# A nanobody against FliT: review of interface substitutions

The surface that this nanobody covered on FliT, a flagellar protein from Enterobacterales, was almost entirely helical. It combined a stretch near the N-terminus, where acidic and hydrophobic side chains were interspersed, with a second helical segment and an adjoining loop.

Target sequence: MDNDVMALIDELLISNAKLRQQANAGEWDVFLDESVAYTMGMRTLCDIDLSQLAQHNKTSVSARLATLLENDALLTRAIQGRLSTISTELSAMRKTSSVAKSYTAV

Starting nanobody sequence: EVQLVESGGGLVQAGGSLRLFCAASGFTFSNYRMAWLRQAPGKRREWVAAINTDGKTYYADSVRDRFTISRDNAKNTVSLQMNSLKPEDTAIYFCAATPRLFGFRISSAESYQHWGQGTQVTVSS

Backbone model:
């Protein structure tokens, strides 16, 4: 149990770092594939009863969890920032396309 | 085709050492968690050790400080160094693989998608 929990959190930390890099680089195809695994792992973690951990492991797990939660917040910000950039670019492209259509609709 | 091929098993006296190897092919090795499990005659298969994609290692209590799992991503191999062997370590040792984050419990055989055919380790008293 304790090894299972620590291994899960460690893999989620790796997955989170990959997702943040992929979001910042705009690598959405690989991001979507990784996000399925990350989301499922985070759901699994939320379902684990951590009160059963040995006392000497509770500090180590708590430190890992704190880092993971902080990194999850950073991931959310990276996604939001990229989506805002894409929205701005699409709006600019729609304005350009609308002008072109006005010229050709005459 | 996915393949895991174990080698290095054999007969050894108690207190001795063995090193097991597992050669992997047919998947992107660096994206897979690797493990060793073992099955003694008449017993259930038990987890021995696992190694994450970043090289972090986890051990069953019965082998902690005696066994060392390692991986070489350039050669697509995982190994298990077994020191201070006891008669209780006698078993068929299996190499196993699963994608990272597939299957939560590293200590459960159900978490692993791919299996080798096993190599016999016999420790005489």
């Amino acid at each position: 149990m304790d090894n299972d929990v620590m291994a899960l959190i460690d893999e989620l930390l790796i997955s989170n770092a990959k997702l943040r890099q992929q979001a910042n680089a705009g690598e959405w195809d690989v991001f979507l594939d990784e996000s399925v695994a990350y989301t499922m792992g985070m759901r699994t973690l939320c379902d684990i009863d951590l009160s059963q951990l040995a006392q000497h492991n509770k500090t180590s797990v708590s430190a890992r969890l704190a880092t993971l939660l902080e990194n999850d917040a950073l991931l959310t910000r990276a996604i939001q920032g990229r989506l805002s950039t894409i929205s701005t670019e699409l709006s600019a492209m729609r304005k350009t396309s609308s002008v072109a259509k006005s010229y050709t609709a005459v | 085709e996915v393949q895991l091929v174990e080698s290095g098993g054999g007969l050894v006296q108690a207190g001795g050492s063995l090193r097991l190897f597992c050669a992997a092919s047919g998947f992107t090795f660096s994206n897979y968690r690797m493990a060793w499990l073992r099955q003694a005659p008449g017993k259930r298969r038990e987890w021995v050790a696992a190694i994450n994609t970043d090289g972090k290692t986890y051990y069953a209590d019965s082998v902690r400080d005696r066994f060392t799992i390692s991986r070489d991503n350039a050669k697509n191999t995982v190994s298990l160094q077994m020191n201070s062997l006891k008669p209780e370590d006698t078993a068929i040792y299996f190499c196993a693989a699963t994608p990272r984050l597939f299957g939560f419990r590293i200590s459960s055989a159900e978490s692993y998608q791919h299996w080798g055919q096993g190599t016999q380790v016999t420790v005489s008293s």

The nanobody engaged this surface mainly through CDR2 and CDR3, with its framework residue W47 resting against target N3. Residues are numbered sequentially along each chain, without an antibody numbering scheme. All structures and binding outcomes described here were computed, and none was measured.

## 1. Y59W

The first step put tryptophan in place of binder Y59, a CDR2 residue whose backbone hydrogen-bonded to target N3. Predicted binding after Y59W was on par with that of the starting design, which was retained. The hydrogen bond persisted, as might be expected of a contact that did not use the side chain.

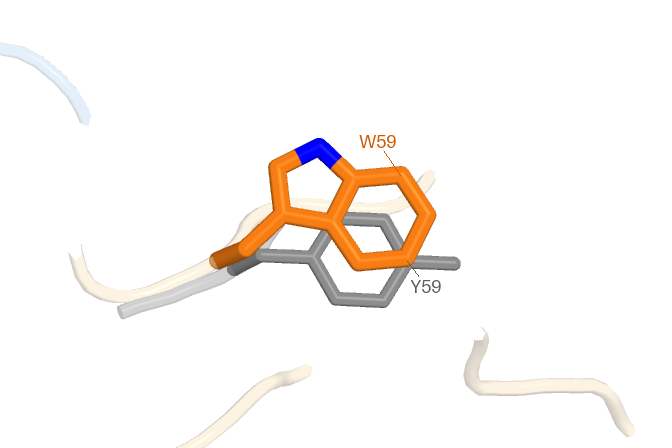
Y59W, with the old side chain in gray and the new in orange; target residues are blue in close-ups, but none is near enough to be drawn here. These views use one predicted model apiece and draw its polar contacts as dashes; the text goes by what most predictions agree on, which may be fewer bonds.

## 2. I106P

Binder I106, in CDR3, lay against target N3, D4 and A7 and made a backbone hydrogen bond to D4. The I106P variant had lower predicted affinity than the starting design and was set aside. It could not be placed reliably on the target. Proline lacks an amide hydrogen and restricts the backbone, so it may have disrupted the bond to D4.

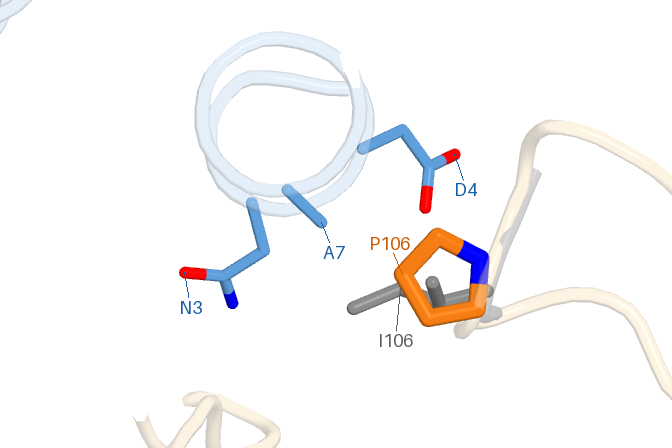
I106P with target N3, D4 and A7.

## 3. R100H

Binder R100, in CDR3, formed a salt bridge with target E34 but also pressed against the positively charged target K18. As a result of R100H, predicted affinity was gained, and this variant became the best design so far.

H100 hydrogen-bonded to E34 and packed against target E11 and I14. The binder's contacts with E11 also changed: R33 gained a salt bridge and L101 a backbone hydrogen bond, while N52 and T53 lost contact with it. The shorter, largely neutral histidine probably eased repulsion from K18 while still engaging E34, although the rearrangement may also have contributed.

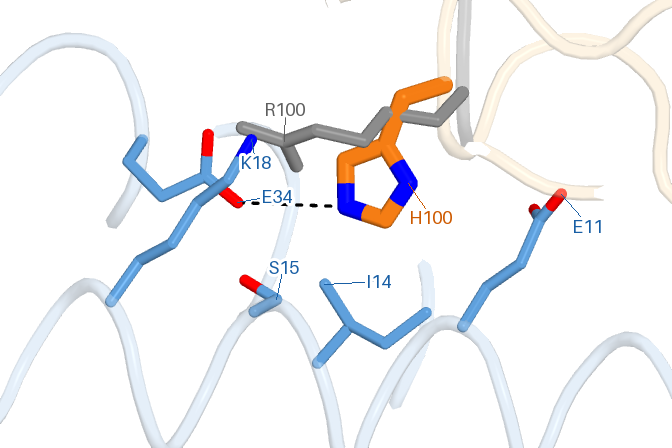
R100H with target E11, I14, S15, K18 and E34.

## 4. S107A

Binder S107, in CDR3, hydrogen-bonded to target D4 through its backbone and its hydroxyl group. With S107A, computed binding moved sharply downward from the best design so far, and serine was kept. No dependable bound arrangement emerged. Alanine is essentially serine without the hydroxyl, which suggests that this group's bond to D4 was an important anchor.

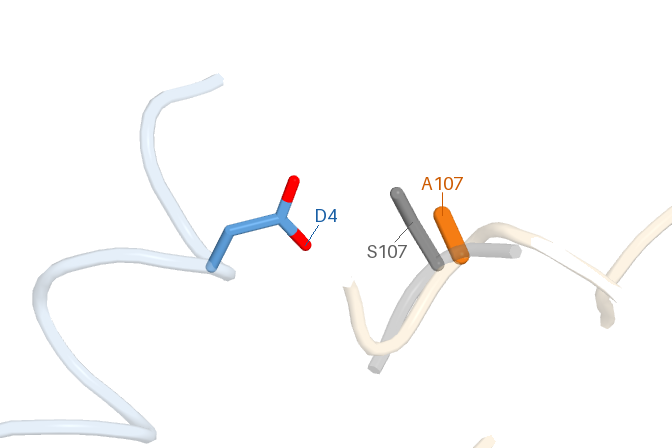
S107A with target D4.

## 5. I106V

This substitution shortened binder I106, which touched target N3, D4 and A7. Modelled binding after I106V was about equal to that of the best design so far, and isoleucine stayed. Valine preserved the packing and the backbone hydrogen bond to D4, so a smaller branched side chain appeared sufficient.

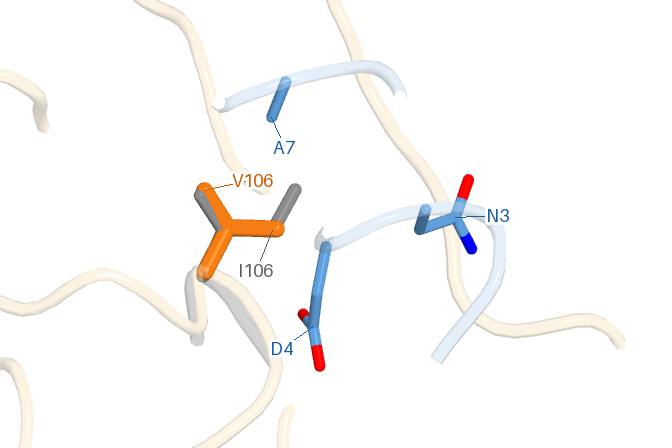
I106V with target N3, D4 and A7.

## 6. S107Y

Tyrosine replaced binder S107, the small hydrogen-bonding partner of target D4. The variant's predicted affinity was far lower than that of the best design so far, and it was dropped. Its position on the target was uncertain. Tyrosine also carries a hydroxyl, but at the end of a bulky ring, probably too far out to reproduce the serine's bond.

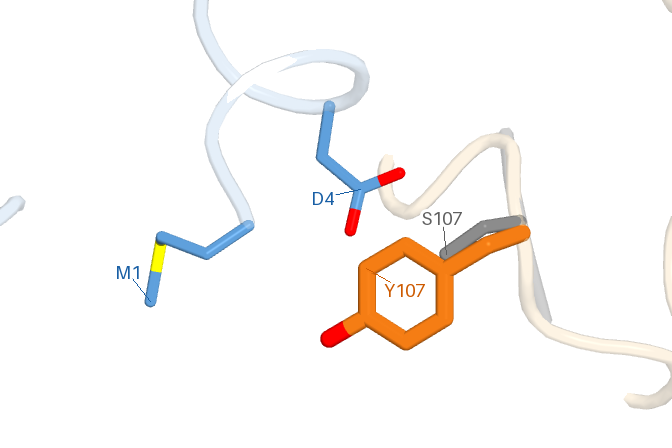
S107Y laid onto the earlier design's pose, with target M1 and D4.

## 7. F104Y

Binder F104, in CDR3, rested on target D4, L8, T44 and I48. F104Y brought a gain in predicted affinity and was carried forward alongside R100H.

Y104 touched the same residues, while binder I106 stopped packing against D4. No new hydrogen bond appeared, so the contacts do not explain the gain. A ring with a polar tip may simply suit a patch that mixes hydrophobic and polar groups.

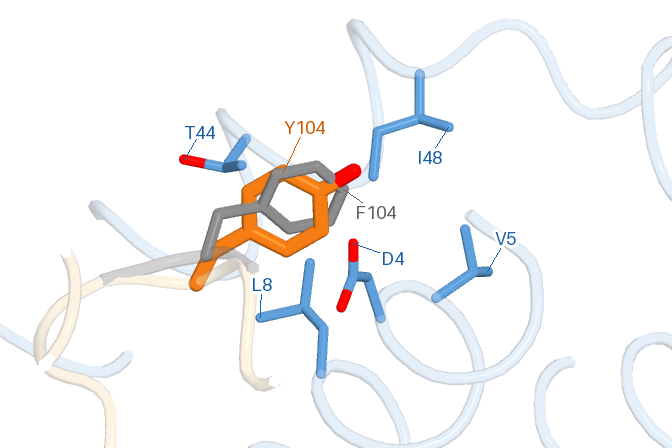
F104Y with target D4, V5, L8, T44 and I48.

## 8. R105K

Binder R105, in CDR3, leaned against target D4. With R105K, computed binding showed no clear movement from the best design so far, and arginine remained. Lysine made the same contact, suggesting that either long, positive side chain could serve.

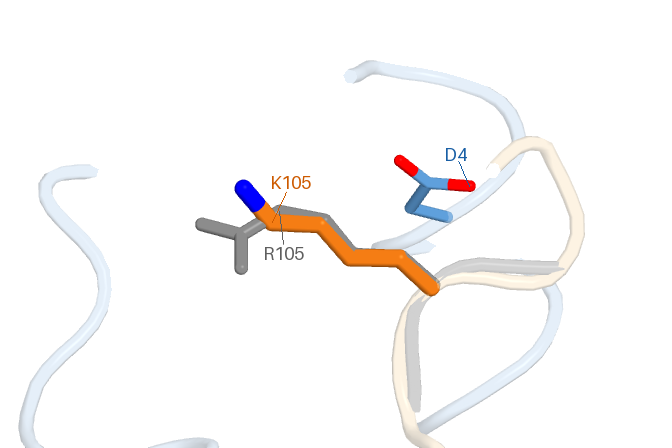
R105K with target D4.

## 9. L101F

Binder L101, in CDR3, sat among target E11, L12 and A37, with its backbone hydrogen-bonded to E11. Predicted binding after L101F was far worse than that of the best design so far, so leucine was kept.

Phenylalanine additionally reached target L8, S15 and G41, and binder I106 regained its packing on D4. However, the backbone bond to E11 disappeared, and binder H100 lost touch with target I14. The ring may have displaced the loop, at a cost that broader contact could not repay.

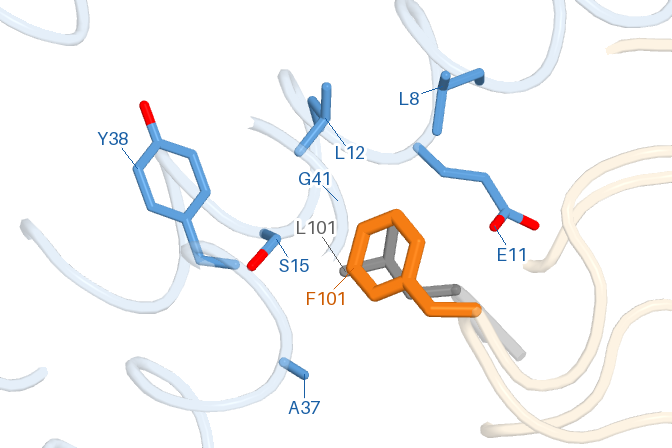
L101F with target L8, E11, L12, S15, A37, Y38 and G41.

## 10. H100K

Binder H100 packed against target E11 and I14 and hydrogen-bonded to E34. Against the best design so far, the H100K variant had much lower computed affinity and was not adopted.

Lysine kept the E11 contact and formed a salt bridge with E34, but it left I14 and brought a positive charge near target K18. Elsewhere, binder N52, Y104 and I106 gained packing contacts, while W47 lost target N3. As with the original arginine, repulsion and poorer packing on I14 plausibly outweighed the salt bridge.

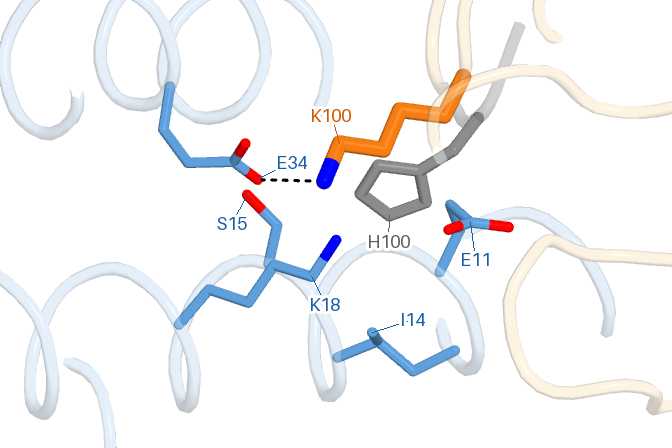
H100K with target E11, I14, S15, K18 and E34.

## 11. Y58I

Binder Y58, in CDR2, covered target A7 and hydrogen-bonded to D10. As a result of Y58I, a great deal of predicted affinity was lost, and the best design so far stood.

Isoleucine made no lasting contact with the target. Binder R33, W47 and K56 also lost their contacts with target E11, N3 and D10, respectively, although F102 and Y104 picked up target M40 and V5. Tyrosine's reach and hydroxyl seemed to steady this whole side of the interface.

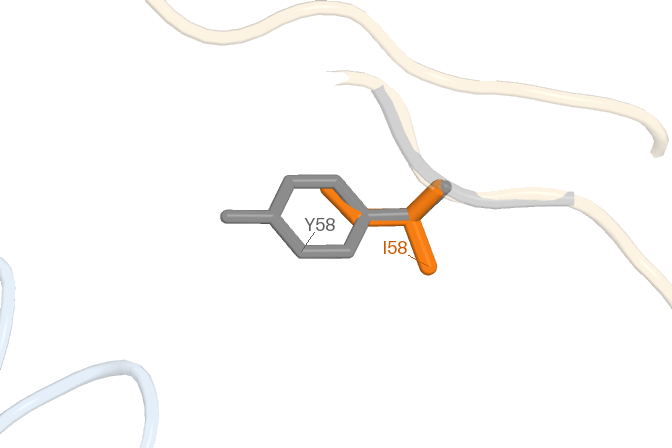
Y58I, with the old binder laid onto the new pose and no target residue near enough to be drawn.

## 12. D54M

Binder D54, in CDR2, lay against target I14. With D54M, predicted binding moved upward, and the substitution joined R100H and F104Y in the best design so far. Methionine touched the same residue. The likely benefit was a better chemical match, since a flexible nonpolar side chain can cover isoleucine without the cost of stripping water from a carboxylate.

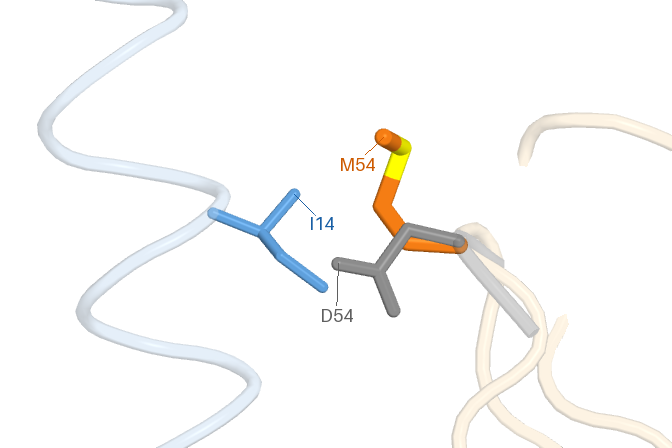
D54M with target I14.

## 13. R105K

Lysine again replaced binder R105 beside target D4, this time with M54 present. Expected binding after R105K was level with that of the best design so far, which went unchanged. The D4 contact survived, again suggesting no special need for arginine's guanidinium group.

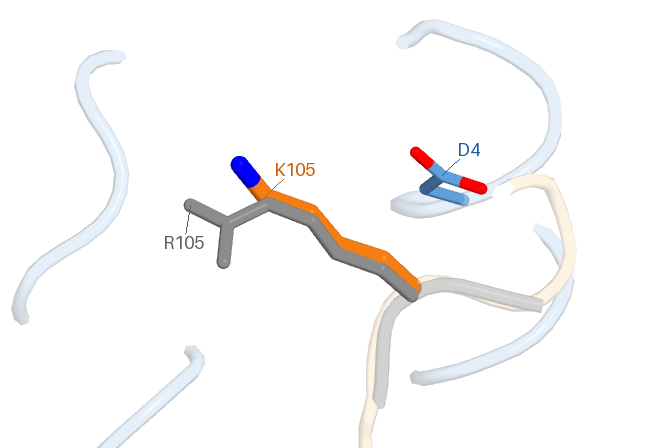
R105K with target D4.

## 14. L101W

Tryptophan replaced binder L101, which packed against target E11, L12 and A37 and bonded to E11 through its backbone. The variant's modelled affinity was lower than that of the best design so far, and it was set aside. W101 only grazed A37 and lacked the backbone bond, although binder I106 regained packing on D4. Together with L101F, this suggested that aromatic bulk kept the loop from seating against E11.

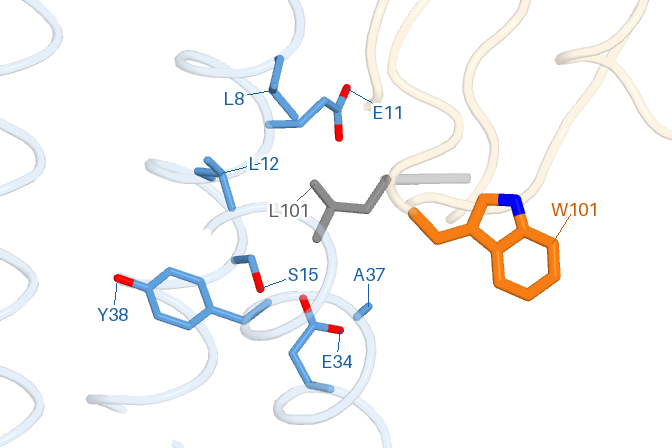
L101W with target L8, E11, L12, S15, E34, A37 and Y38.

## 15. Y59H

Binder Y59 held target N3 through a backbone hydrogen bond. Predicted affinity was neither clearly gained nor lost as a result of Y59H, so the best design so far kept tyrosine. Histidine made only marginal contact with N3, implying that even the backbone bond at this position contributed little.

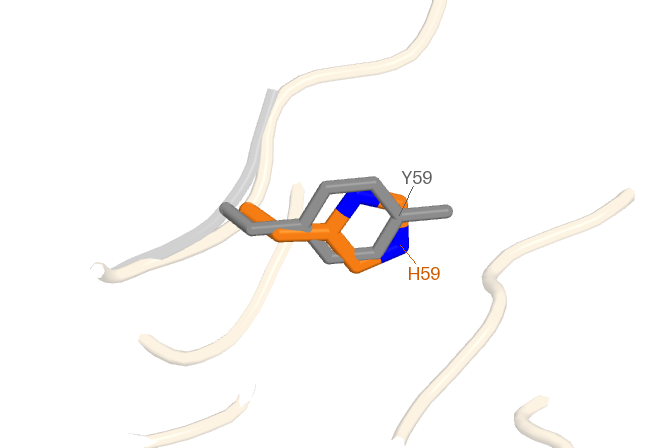
Y59H, with no target residue near enough to be drawn.

## 16. Y58D

Aspartate replaced binder Y58, the partner of target A7 and D10. Computed binding fell steeply from the best design so far, and the substitution was dropped.

D58 had no stable target contact, and the nanobody shifted. Binder N52, H100 and L101 made new contacts and K56 moved away from the like charge of target R64, but R33 lost its salt bridge to E11 and W47 left N3. Repulsion from D10 may have played a part, though the similar result with neutral isoleucine points to the missing tyrosine as the main cause.

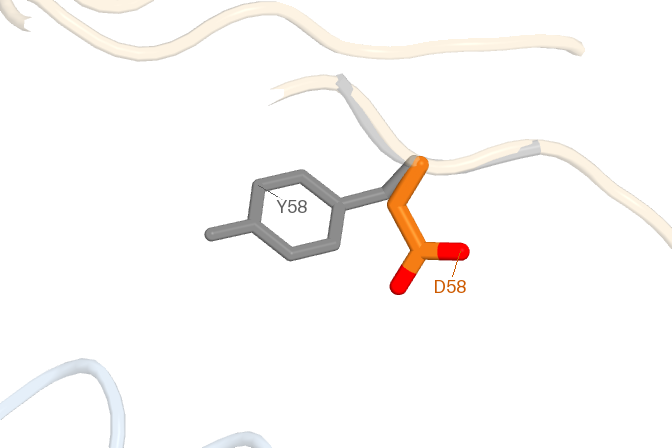
Y58D, with the old binder laid onto the new pose and no target residue near enough to be drawn.

## 17. S107D

This step put aspartate at binder S107, whose backbone and hydroxyl bonded to target D4. Predicted binding after S107D was far worse than that of the best design so far, and serine stayed. The hydrogen bonds gave way to a close approach of negative charges. Repulsion probably compounded the problem shared with alanine and tyrosine, the absence of a short hydrogen-bond donor.

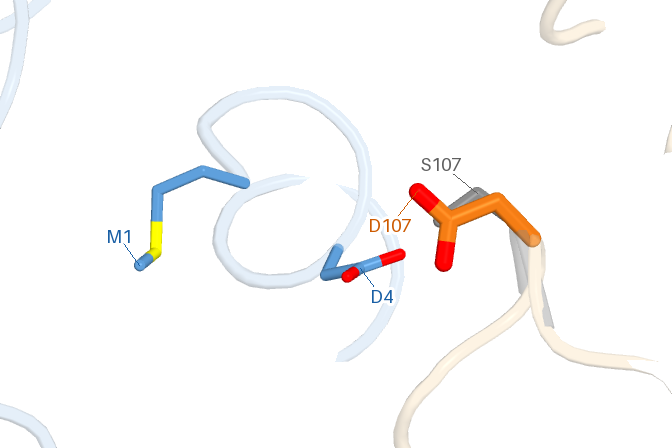
S107D with target M1 and D4.

## 18. N31E

Binder N31, in CDR1, only brushed target K18. The N31E variant was similar in predicted affinity to the best design so far and was not carried forward. Glutamate formed a salt bridge with K18, but at the edge of an interface, competition from water may leave such a pair with little net benefit.

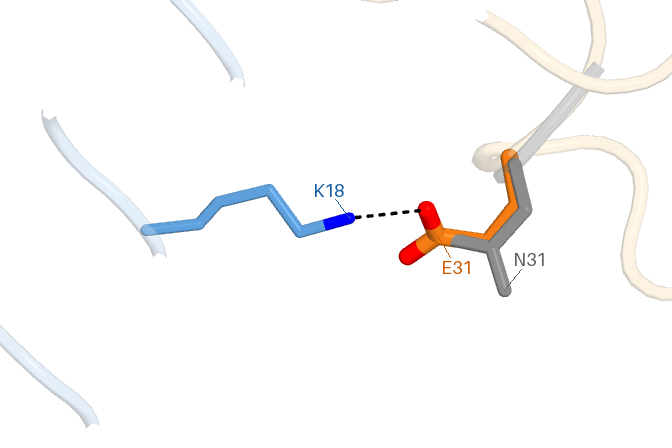
N31E with target K18.

## 19. H100K

With M54 now present, lysine again replaced binder H100, which contacted target E11, I14 and E34. Predicted affinity was lost as a result, and the best design so far kept histidine. K100 formed a salt bridge with E34 but sat near K18 and packed against neither E11 nor I14. This supported the inference that a long, positive side chain was poorly suited here.

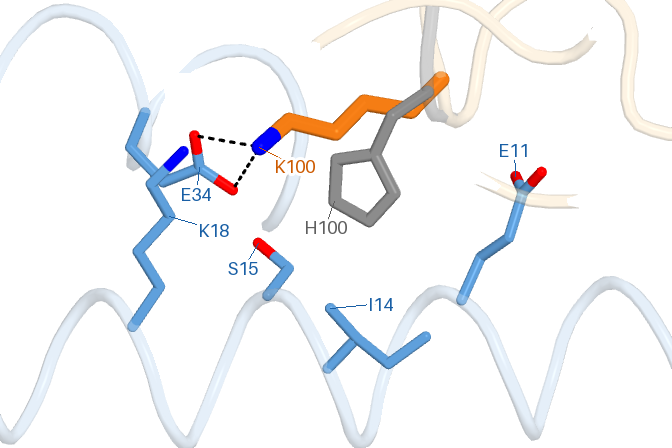
H100K with target E11, I14, S15, K18 and E34.

## The best design and what FliT wants from a binder

The best design overall came from step 12 and carried D54M, R100H and F104Y. Its predicted binding was far better than that of the starting design, and its interface was modelled with confidence.

Final nanobody sequence: EVQLVESGGGLVQAGGSLRLFCAASGFTFSNYRMAWLRQAPGKRREWVAAINTMGKTYYADSVRDRFTISRDNAKNTVSLQMNSLKPEDTAIYFCAATPHLFGYRISSAESYQHWGQGTQVTVSS

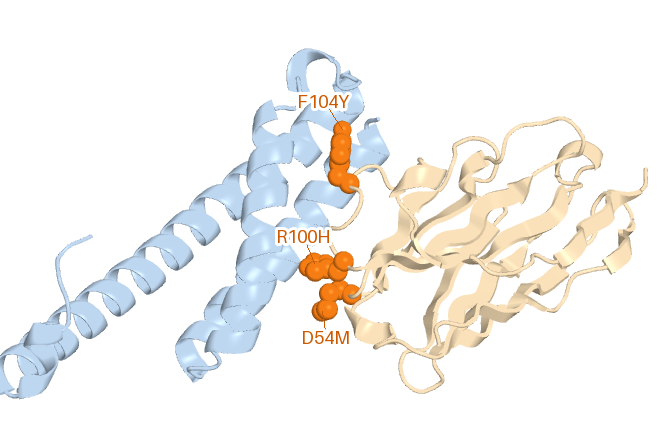
The whole final complex, with FliT in pale blue, the nanobody in pale orange and the side chains that differ from the start as orange spheres.

The predictions favored an interface carried by binder positions 58, 100, 101, 104, 106 and 107. Around target D4, they called for serine at 107 and a branched aliphatic residue, isoleucine or valine, at 106 with its backbone free to hydrogen-bond. They favored tyrosine at 58 to span target A7 and D10, and leucine at 101 to fit against E11, L12 and A37. Histidine was preferred at 100, where it could reach target E34 without bringing a full positive charge to K18. Tyrosine outranked phenylalanine at 104, and nonpolar methionine outranked aspartate at 54, beside target I14.

Binder positions 31, 59 and 105 tolerated the substitutions tried. The predictions argued against arginine or lysine at 100, aromatic bulk at 101, proline at 106, and replacing Y58 or S107. On this surface, they favored side chains that fitted closely and preserved the hydrogen bonds to target D4, D10 and E11 over those that merely added contact or a salt bridge.